A phenylalanine displayed on a β-strand, with glutamates close by, distinguishes this site on large ribosomal subunit protein eL31 from Halorubrum lacusprofundi.

Target sequence: MSTSDFEERVVTVPLRDANDKPIQERADFAMKIVREHLAQHFSVDEAEVVLDTTVNEAVWANGRQNPPSKVRVRAARFVEDGEPVVEAEYAE

Starting nanobody (VHH) sequence: QLQLQESGPGLVKPSETLSLTCTVSGGPISSIFLYWGWIRQPPGKGLEWIGHIQASGSTKYEPSLENRVTISVDTSKNQFSLKLSSVTAADTAVYYCARQLKFSGREHRGQGTLVTVSS

This is the structural model for those sequences.
């Protein structure tokens, strides 16, 4: 029996725009990019995106000044009582 | 629409094993973002968490119940189950199965089924 049309997927989030920020702000801005990208991808508000700590760890792995050029996250959208939420964790 | 339905005997004799099944419909069971759990409410008391399982088979149990509890999942049947051994009257409760989202904590709980432990 097949499941519903729900699927988990891996989303590649490009982080290059963080390089437009002063070097001391880059990792923080990269995290903002991740949240915005997933909100847009899954058609939810940013407040409805819940990131596991592994995403932050991946973005900060080489320090505040050197976020990676992209991060891959595994994410899924859930709807309960008409209220959506996106859950995400680091994929690689 | 996600639905969780508890099933199993409503009456269990002391010292025997309480066995319940939760059938999941309207949603996936195999997601890495989901905990499949059992909760109970004894008469006149608050809710007590029993434990949960992930589709991988990974479990966590309430420490005071750990030696009597087994939770299992059968992803091919979209079911997970509870076995609670060596029951006493203290195990009389309404038992609920539930889905909890791993990071947000949002919970979807079934309607519940009363299990009475009596001779």
């Amino acid at each position: 029996m097949s499941t519903s049309d729900f699927e988990e997927r891996v989303v590649t989030v490009p982080l290059r725009d963080a390089n437009d920020k002063p070097i001391q702000e880059r990792a923080d801005f990269a995290m903002k990019i991740v949240r915005e990208h997933l909100a847009q991808h899954f058609s939810v508000d940013e407040a409805e995106v819940v990131l596991d700590t592994t995403v932050n760890e991946a973005v900060w792995a080489n320090g505040r000044q050197n976020p990676p050029s992209k991060v891959r996250v595994r994410a899924a959208r859930f709807v309960e009582d008409g209220e959506p939420v996106v859950e995400a964790e680091y994929a690689e | 629409q996600l639905q969780l339905q508890e099933s199993g005997p409503g009456l269990v004799k002391p010292s025997e094993t309480l066995s319940l099944t939760c059938t999941v419909s309207g949603g996936p069971i195999s997601s890495i973002f989901l905990y499949w759990g059992w909760i109970r409410q004894p008469p006149g008391k608050g809710l007590e968490w029993i434990g949960h399982i992930q589709a991988s088979g990974s479990t966590k149990y309430e420490p005071s119940l750990e030696n009597r509890v087994t939770i299992s999942v059968d992803t091919s049947k979209n079911q997970f189950s509870l076995k609670l051994s060596s029951v006493t009257a203290a195990d009389t409760a309404v038992y609920y199965c539930a889905r909890q989202l791993k990071f947000s904590g949002r919970e979807h709980r079934g309607q519940g089924t009363l299990v009475t432990v009596s001779s």

That residue, target F78, and the surrounding strands faced CDR1 and CDR3 of the binder. Residues are numbered sequentially along each chain, not by an antibody scheme. Each variant was made from, and compared with, the best design at that point, termed the template. All structures and changes in binding came from computation, not measurement.

## Variant 1: F33Y

For F33Y, predicted binding deteriorated sharply relative to the template. In CDR1, binder F33 had nestled among target E8, R74, A75, A76, F78, E87, A88 and E89. The tyrosine variant could not be placed reliably, suggesting that this alanine-lined patch accommodated an added hydroxyl poorly. F33 was retained.

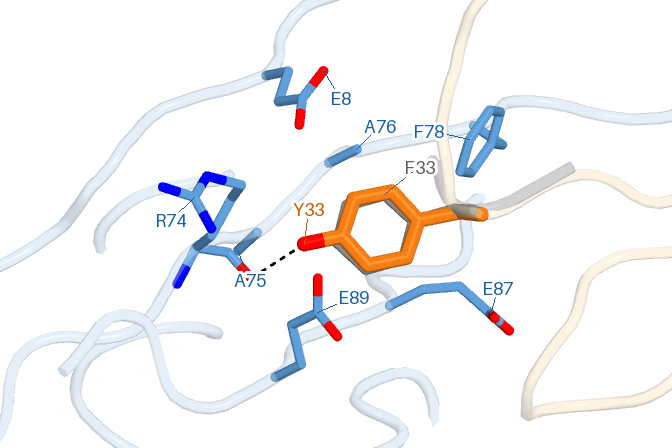
F33Y, with the old side chain gray, the new one orange, and target residues, including A75, A76 and F78, blue. The close-ups each come from a single predicted structure, whose polar contacts are dashed; the discussion ignores those that don't recur across predictions.

## Variant 2: G27S/F33H/E107N/H108N

Variant G27S/F33H/E107N/H108N was predicted to behave as a severely compromised binder and was dropped. No dependable binding geometry emerged. In the template, binder G27 had lacked persistent contacts, while E107 had grazed target E80 and H108 had hydrogen-bonded to it. Losing the F33 ring was a plausible cause, but no edit was isolated.

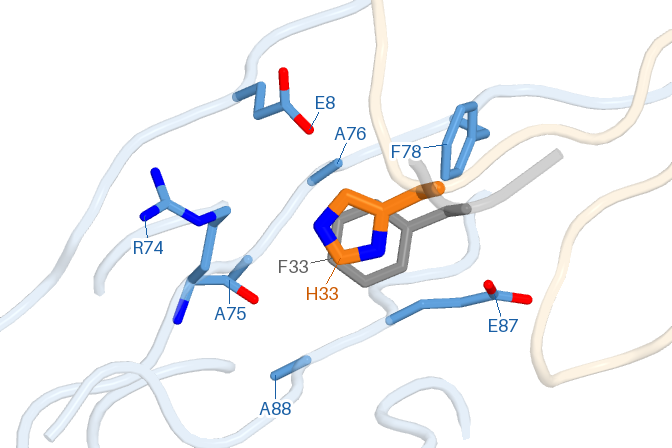
F33H among target R74, A75, A76, F78 and A88.

## Variant 3: F103D

F103D, when placed in the template, probably shifted predicted binding unfavorably and was not kept. In CDR3, binder F103 had rested against target D52, E87 and E89. Aspartate preserved the backbone hydrogen bond to E87 but brought negative charge near D52 and E87. Repulsion may have outweighed a new salt bridge between binder K102 and target D52.

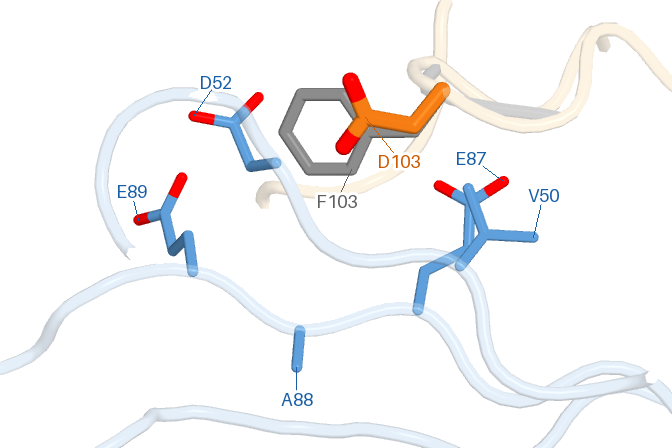
F103D beside target V50, D52, E87 and E89.

## Variant 4: H108A

The computed effect of H108A on binding, judged against the template, was essentially neutral. Alanine at this CDR3 position gave up histidine's hydrogen bond and packing with target E80, leaving only marginal contact. Those interactions therefore appeared dispensable. The template stayed unchanged.

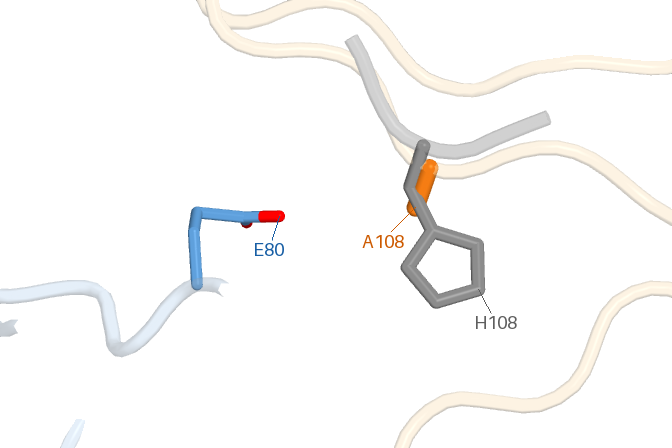
H108A next to target E80.

## Variant 5: P28T/I32H/F33R/F103E

The modelled interaction between the target and the P28T/I32H/F33R/F103E variant suffered greatly, and the edits were discarded. Polar or charged side chains replaced binder P28 against target F6, I32 against target R74 and E89, and both interface phenylalanines. Lost nonpolar packing was a likely contributor, but the complex was too uncertain to define new contacts.

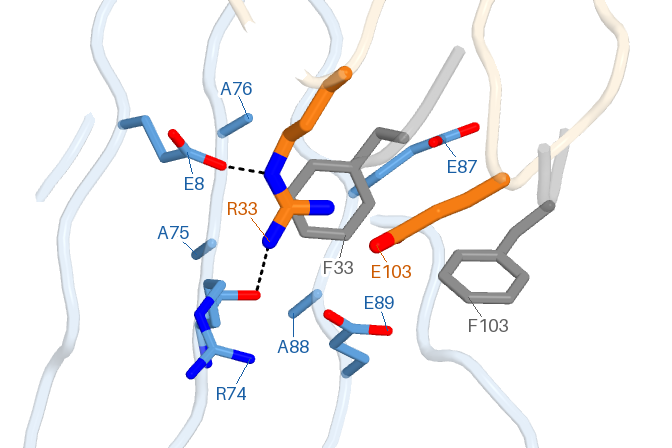
F33R and F103E with target E8, R74, E87 and E89.

## Variant 6: F103L

For F103L, predicted binding improved relative to the template. Leucine maintained packing against target D52 and E87 and the backbone hydrogen bond to E87, while exchanging contact with E89 for V50. Its branched aliphatic side chain may have fitted better against that valine, without adding charge beside the acidic residues. This variant became the template.

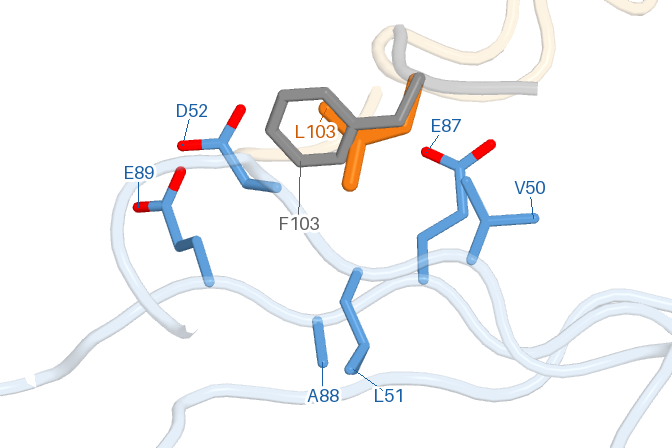
F103L near target V50, D52, E87 and E89.

## Variant 7: L101Y

Variant L101Y behaved in the prediction as a heavily compromised binder and was set aside. In CDR3, binder L101 had lain against target F78 and E87. Tyrosine additionally reached target V85 and hydrogen-bonded to E80, but binder I32 lost its backbone hydrogen bond to target E8. The larger ring may have disturbed the seating of CDR1, although the contacts did not fully explain so large a loss.

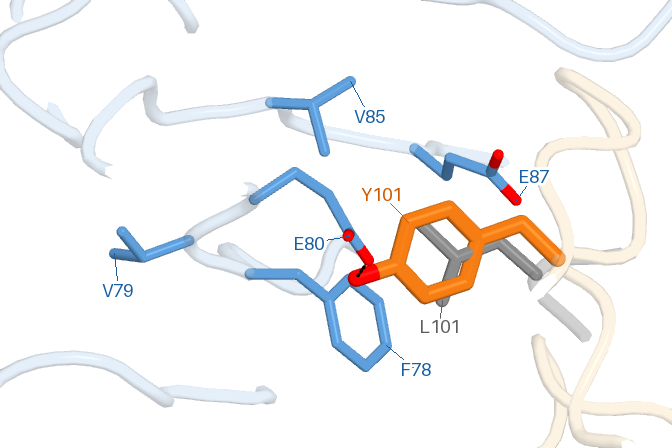
L101Y with target F78, E80, V85 and E87.

## Variant 8: K102Y

K102Y, introduced into the template, shifted computed binding unfavorably and was not adopted. A salt bridge from this CDR3 position to target E89 became a hydrogen bond, and binder P28 and S31 no longer rested on target F6. Positive charge apparently suited this acidic area better than a neutral ring.

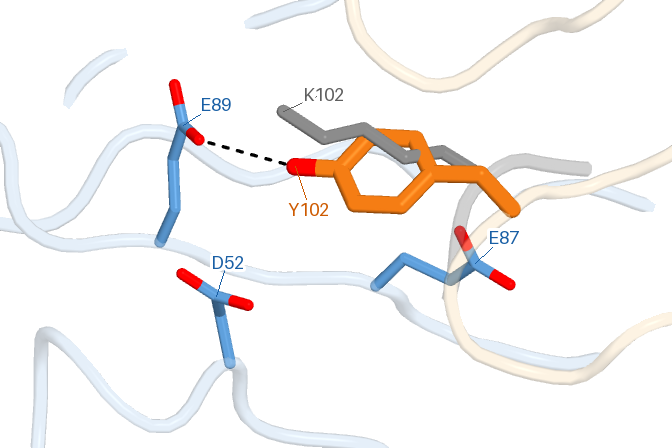
K102Y beside target D52, E87 and E89.

## Variant 9: S104M

The effect of S104M on predicted binding was roughly neutral, leaving the template as it was. In CDR3, binder S104 had hydrogen-bonded to target E87 through both backbone and side chain. Methionine kept the backbone bond and leaned on target V85, so new packing may have offset the missing hydroxyl.

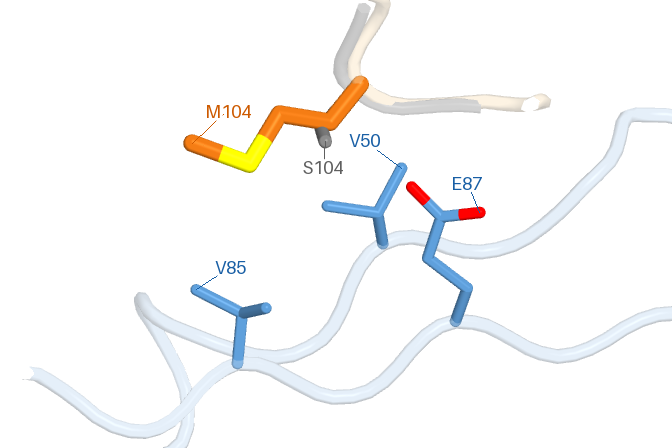
S104M with target V50, V85 and E87.

## Variant 10: P28S

The predicted interaction between the target and the P28S variant suffered, so the template kept its proline. Binder P28 had sat against target F6, a loop residue that serine only skimmed. Binder S31 also lost contact with F6, and I32 lost its backbone bond to target E8. Proline may have both supplied nonpolar surface and held CDR1 in shape.

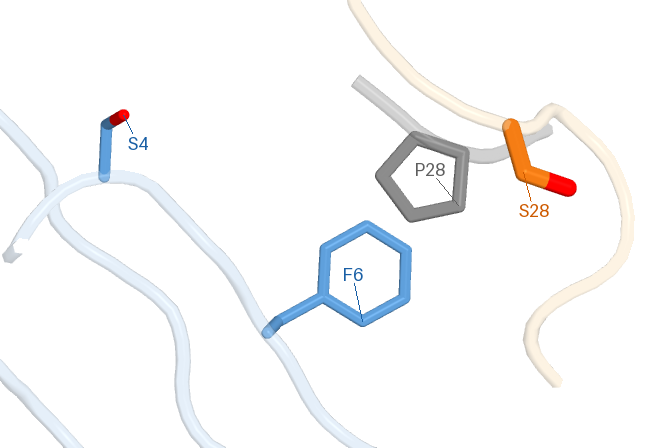
P28S near target S4 and F6.

## Variant 11: G26T/F33H/L34V/R106W

For G26T/F33H/L34V/R106W, modelled binding deteriorated relative to the template, which was retained. Binder H33 occupied the phenylalanine's patch, hydrogen-bonding to target E8 and the R74 backbone but no longer packing against E87. Binder V34 still met target F78, and T26 only brushed target D5. Binder W106 lay against target E80, forfeiting arginine's contact with V85 and hydrogen bond to the E83 backbone. The loss could not be assigned to any one edit.

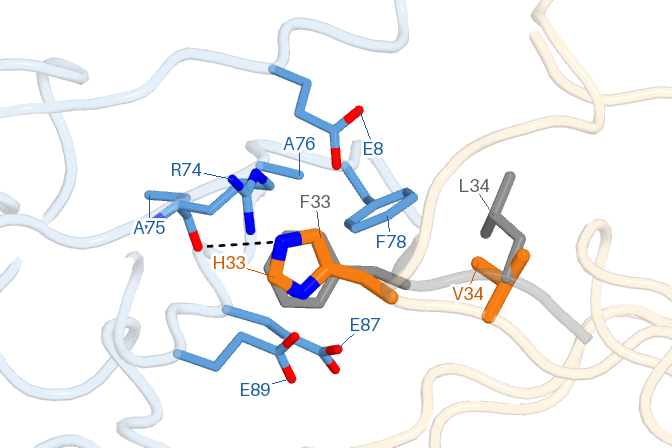
F33H and L34V with target E8, R74, A76 and F78.

## Variant 12: I32V

I32V, when placed in the template, left predicted binding about where it was and was not adopted here. Binder I32 had made a backbone hydrogen bond to target E8 and packed against R74 and E89, whereas valine touched these residues only lightly. Isoleucine's extra carbon thus seemed to contribute little.

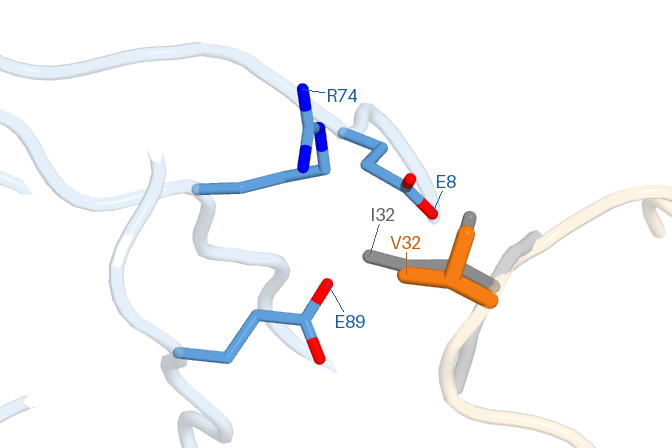
I32V beside target E8, R74 and E89.

## Variant 13: L34I

The effect of L34I on computed binding, judged against the template, was a slight improvement, and the edit was carried forward. Both isomers at this CDR1 position packed against target F78. A β-branched side chain may have fitted the ring more closely, but the contacts showed no difference.

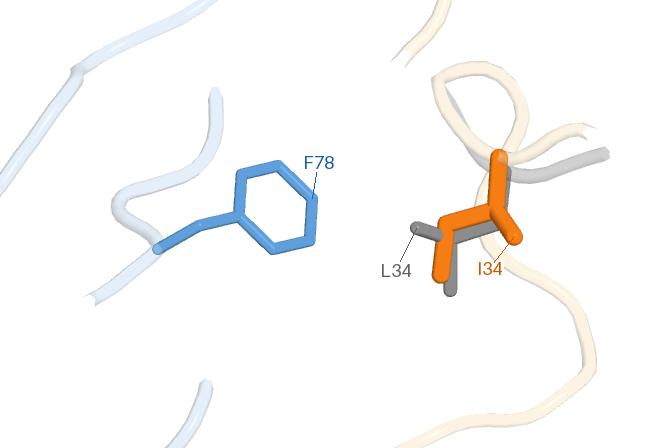
L34I next to target F78.

## Variant 14: I32V/T59A/Q100E/K102R

The modelled interaction between the target and the I32V/T59A/Q100E/K102R variant benefited slightly, and all the edits entered the template. Binder R102 formed salt bridges with target D52 and E89, where lysine had bridged only E89. Binder V32 kept the backbone bond to target E8 without isoleucine's packing. Positions 59 in CDR2 and 100 in CDR3 made no sustained contact before or after. The added charge pairing was a plausible explanation, but K102R was not tested alone.

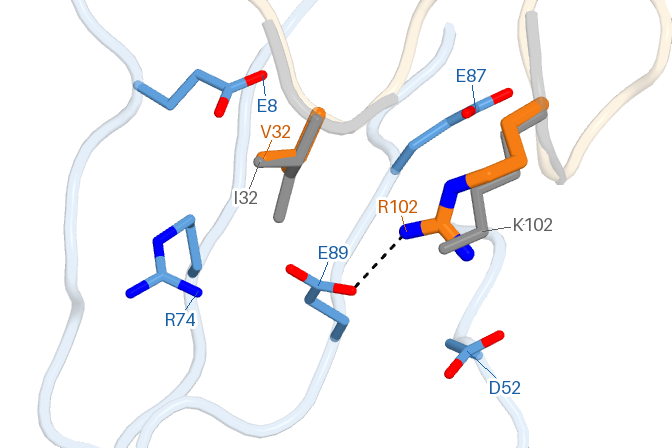
I32V and K102R with target E8, D52, R74 and E89.

## Variant 15: F33K

Variant F33K was predicted to behave as a far weaker binder than the template and was rejected. The extensive packing of binder F33 gave way to a complex with no well-defined arrangement. A flexible, charged chain presumably could not replace the ring over the target's alanines, despite the nearby glutamates.

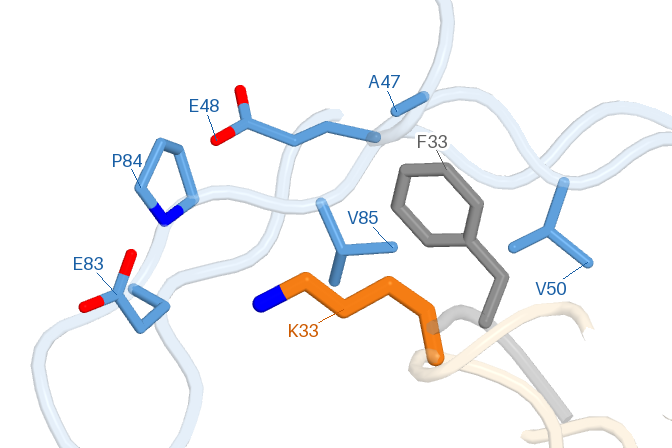
F33K, with the old binder laid onto the new pose, and target A47, E48, V50, E83, P84 and V85.

## Overall design and interface preferences

The best design carried I32V/L34I/T59A/Q100E/K102R/F103L. Its interface was modelled with confidence, and its predicted binding was far better than that of the starting nanobody.

Final sequence: QLQLQESGPGLVKPSETLSLTCTVSGGPISSVFIYWGWIRQPPGKGLEWIGHIQASGSAKYEPSLENRVTISVDTSKNQFSLKLSSVTAADTAVYYCARELRLSGREHRGQGTLVTVSS

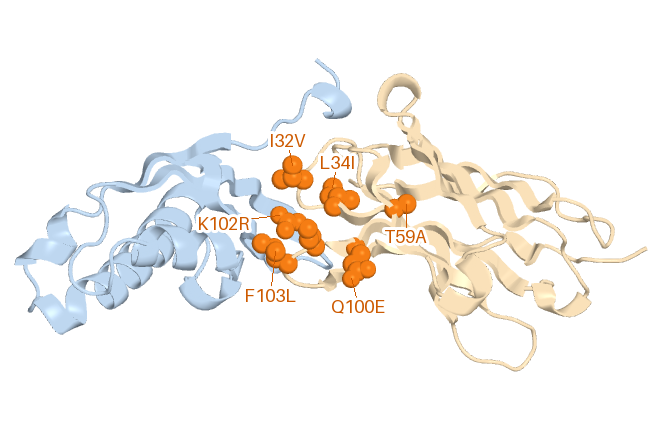
The whole final complex, with the target pale blue, the binder pale orange and side chains differing from the start as orange spheres.

In CDR1, the predictions favored phenylalanine at binder position 33, seated over target A75, A76 and A88 beside F78. They also preferred proline at 28 against target F6, and aliphatic side chains against target F78, namely isoleucine at 34 and, from CDR3, leucine at 101. Elsewhere in CDR3, they favored positive charge at 102 near target D52 and E89, and leucine at 103 reaching target V50. Backbone hydrogen bonds from binder 103 and 104 to target E87, and a salt bridge from binder R99 to target E80, were present in both the starting and final designs. Binder positions 32, 104 and 108 tolerated the single edits tried.

The predictions argued against replacing binder F33, even with tyrosine, and against serine at 28, tyrosine at 101 or 102 and, probably, negative charge at 103.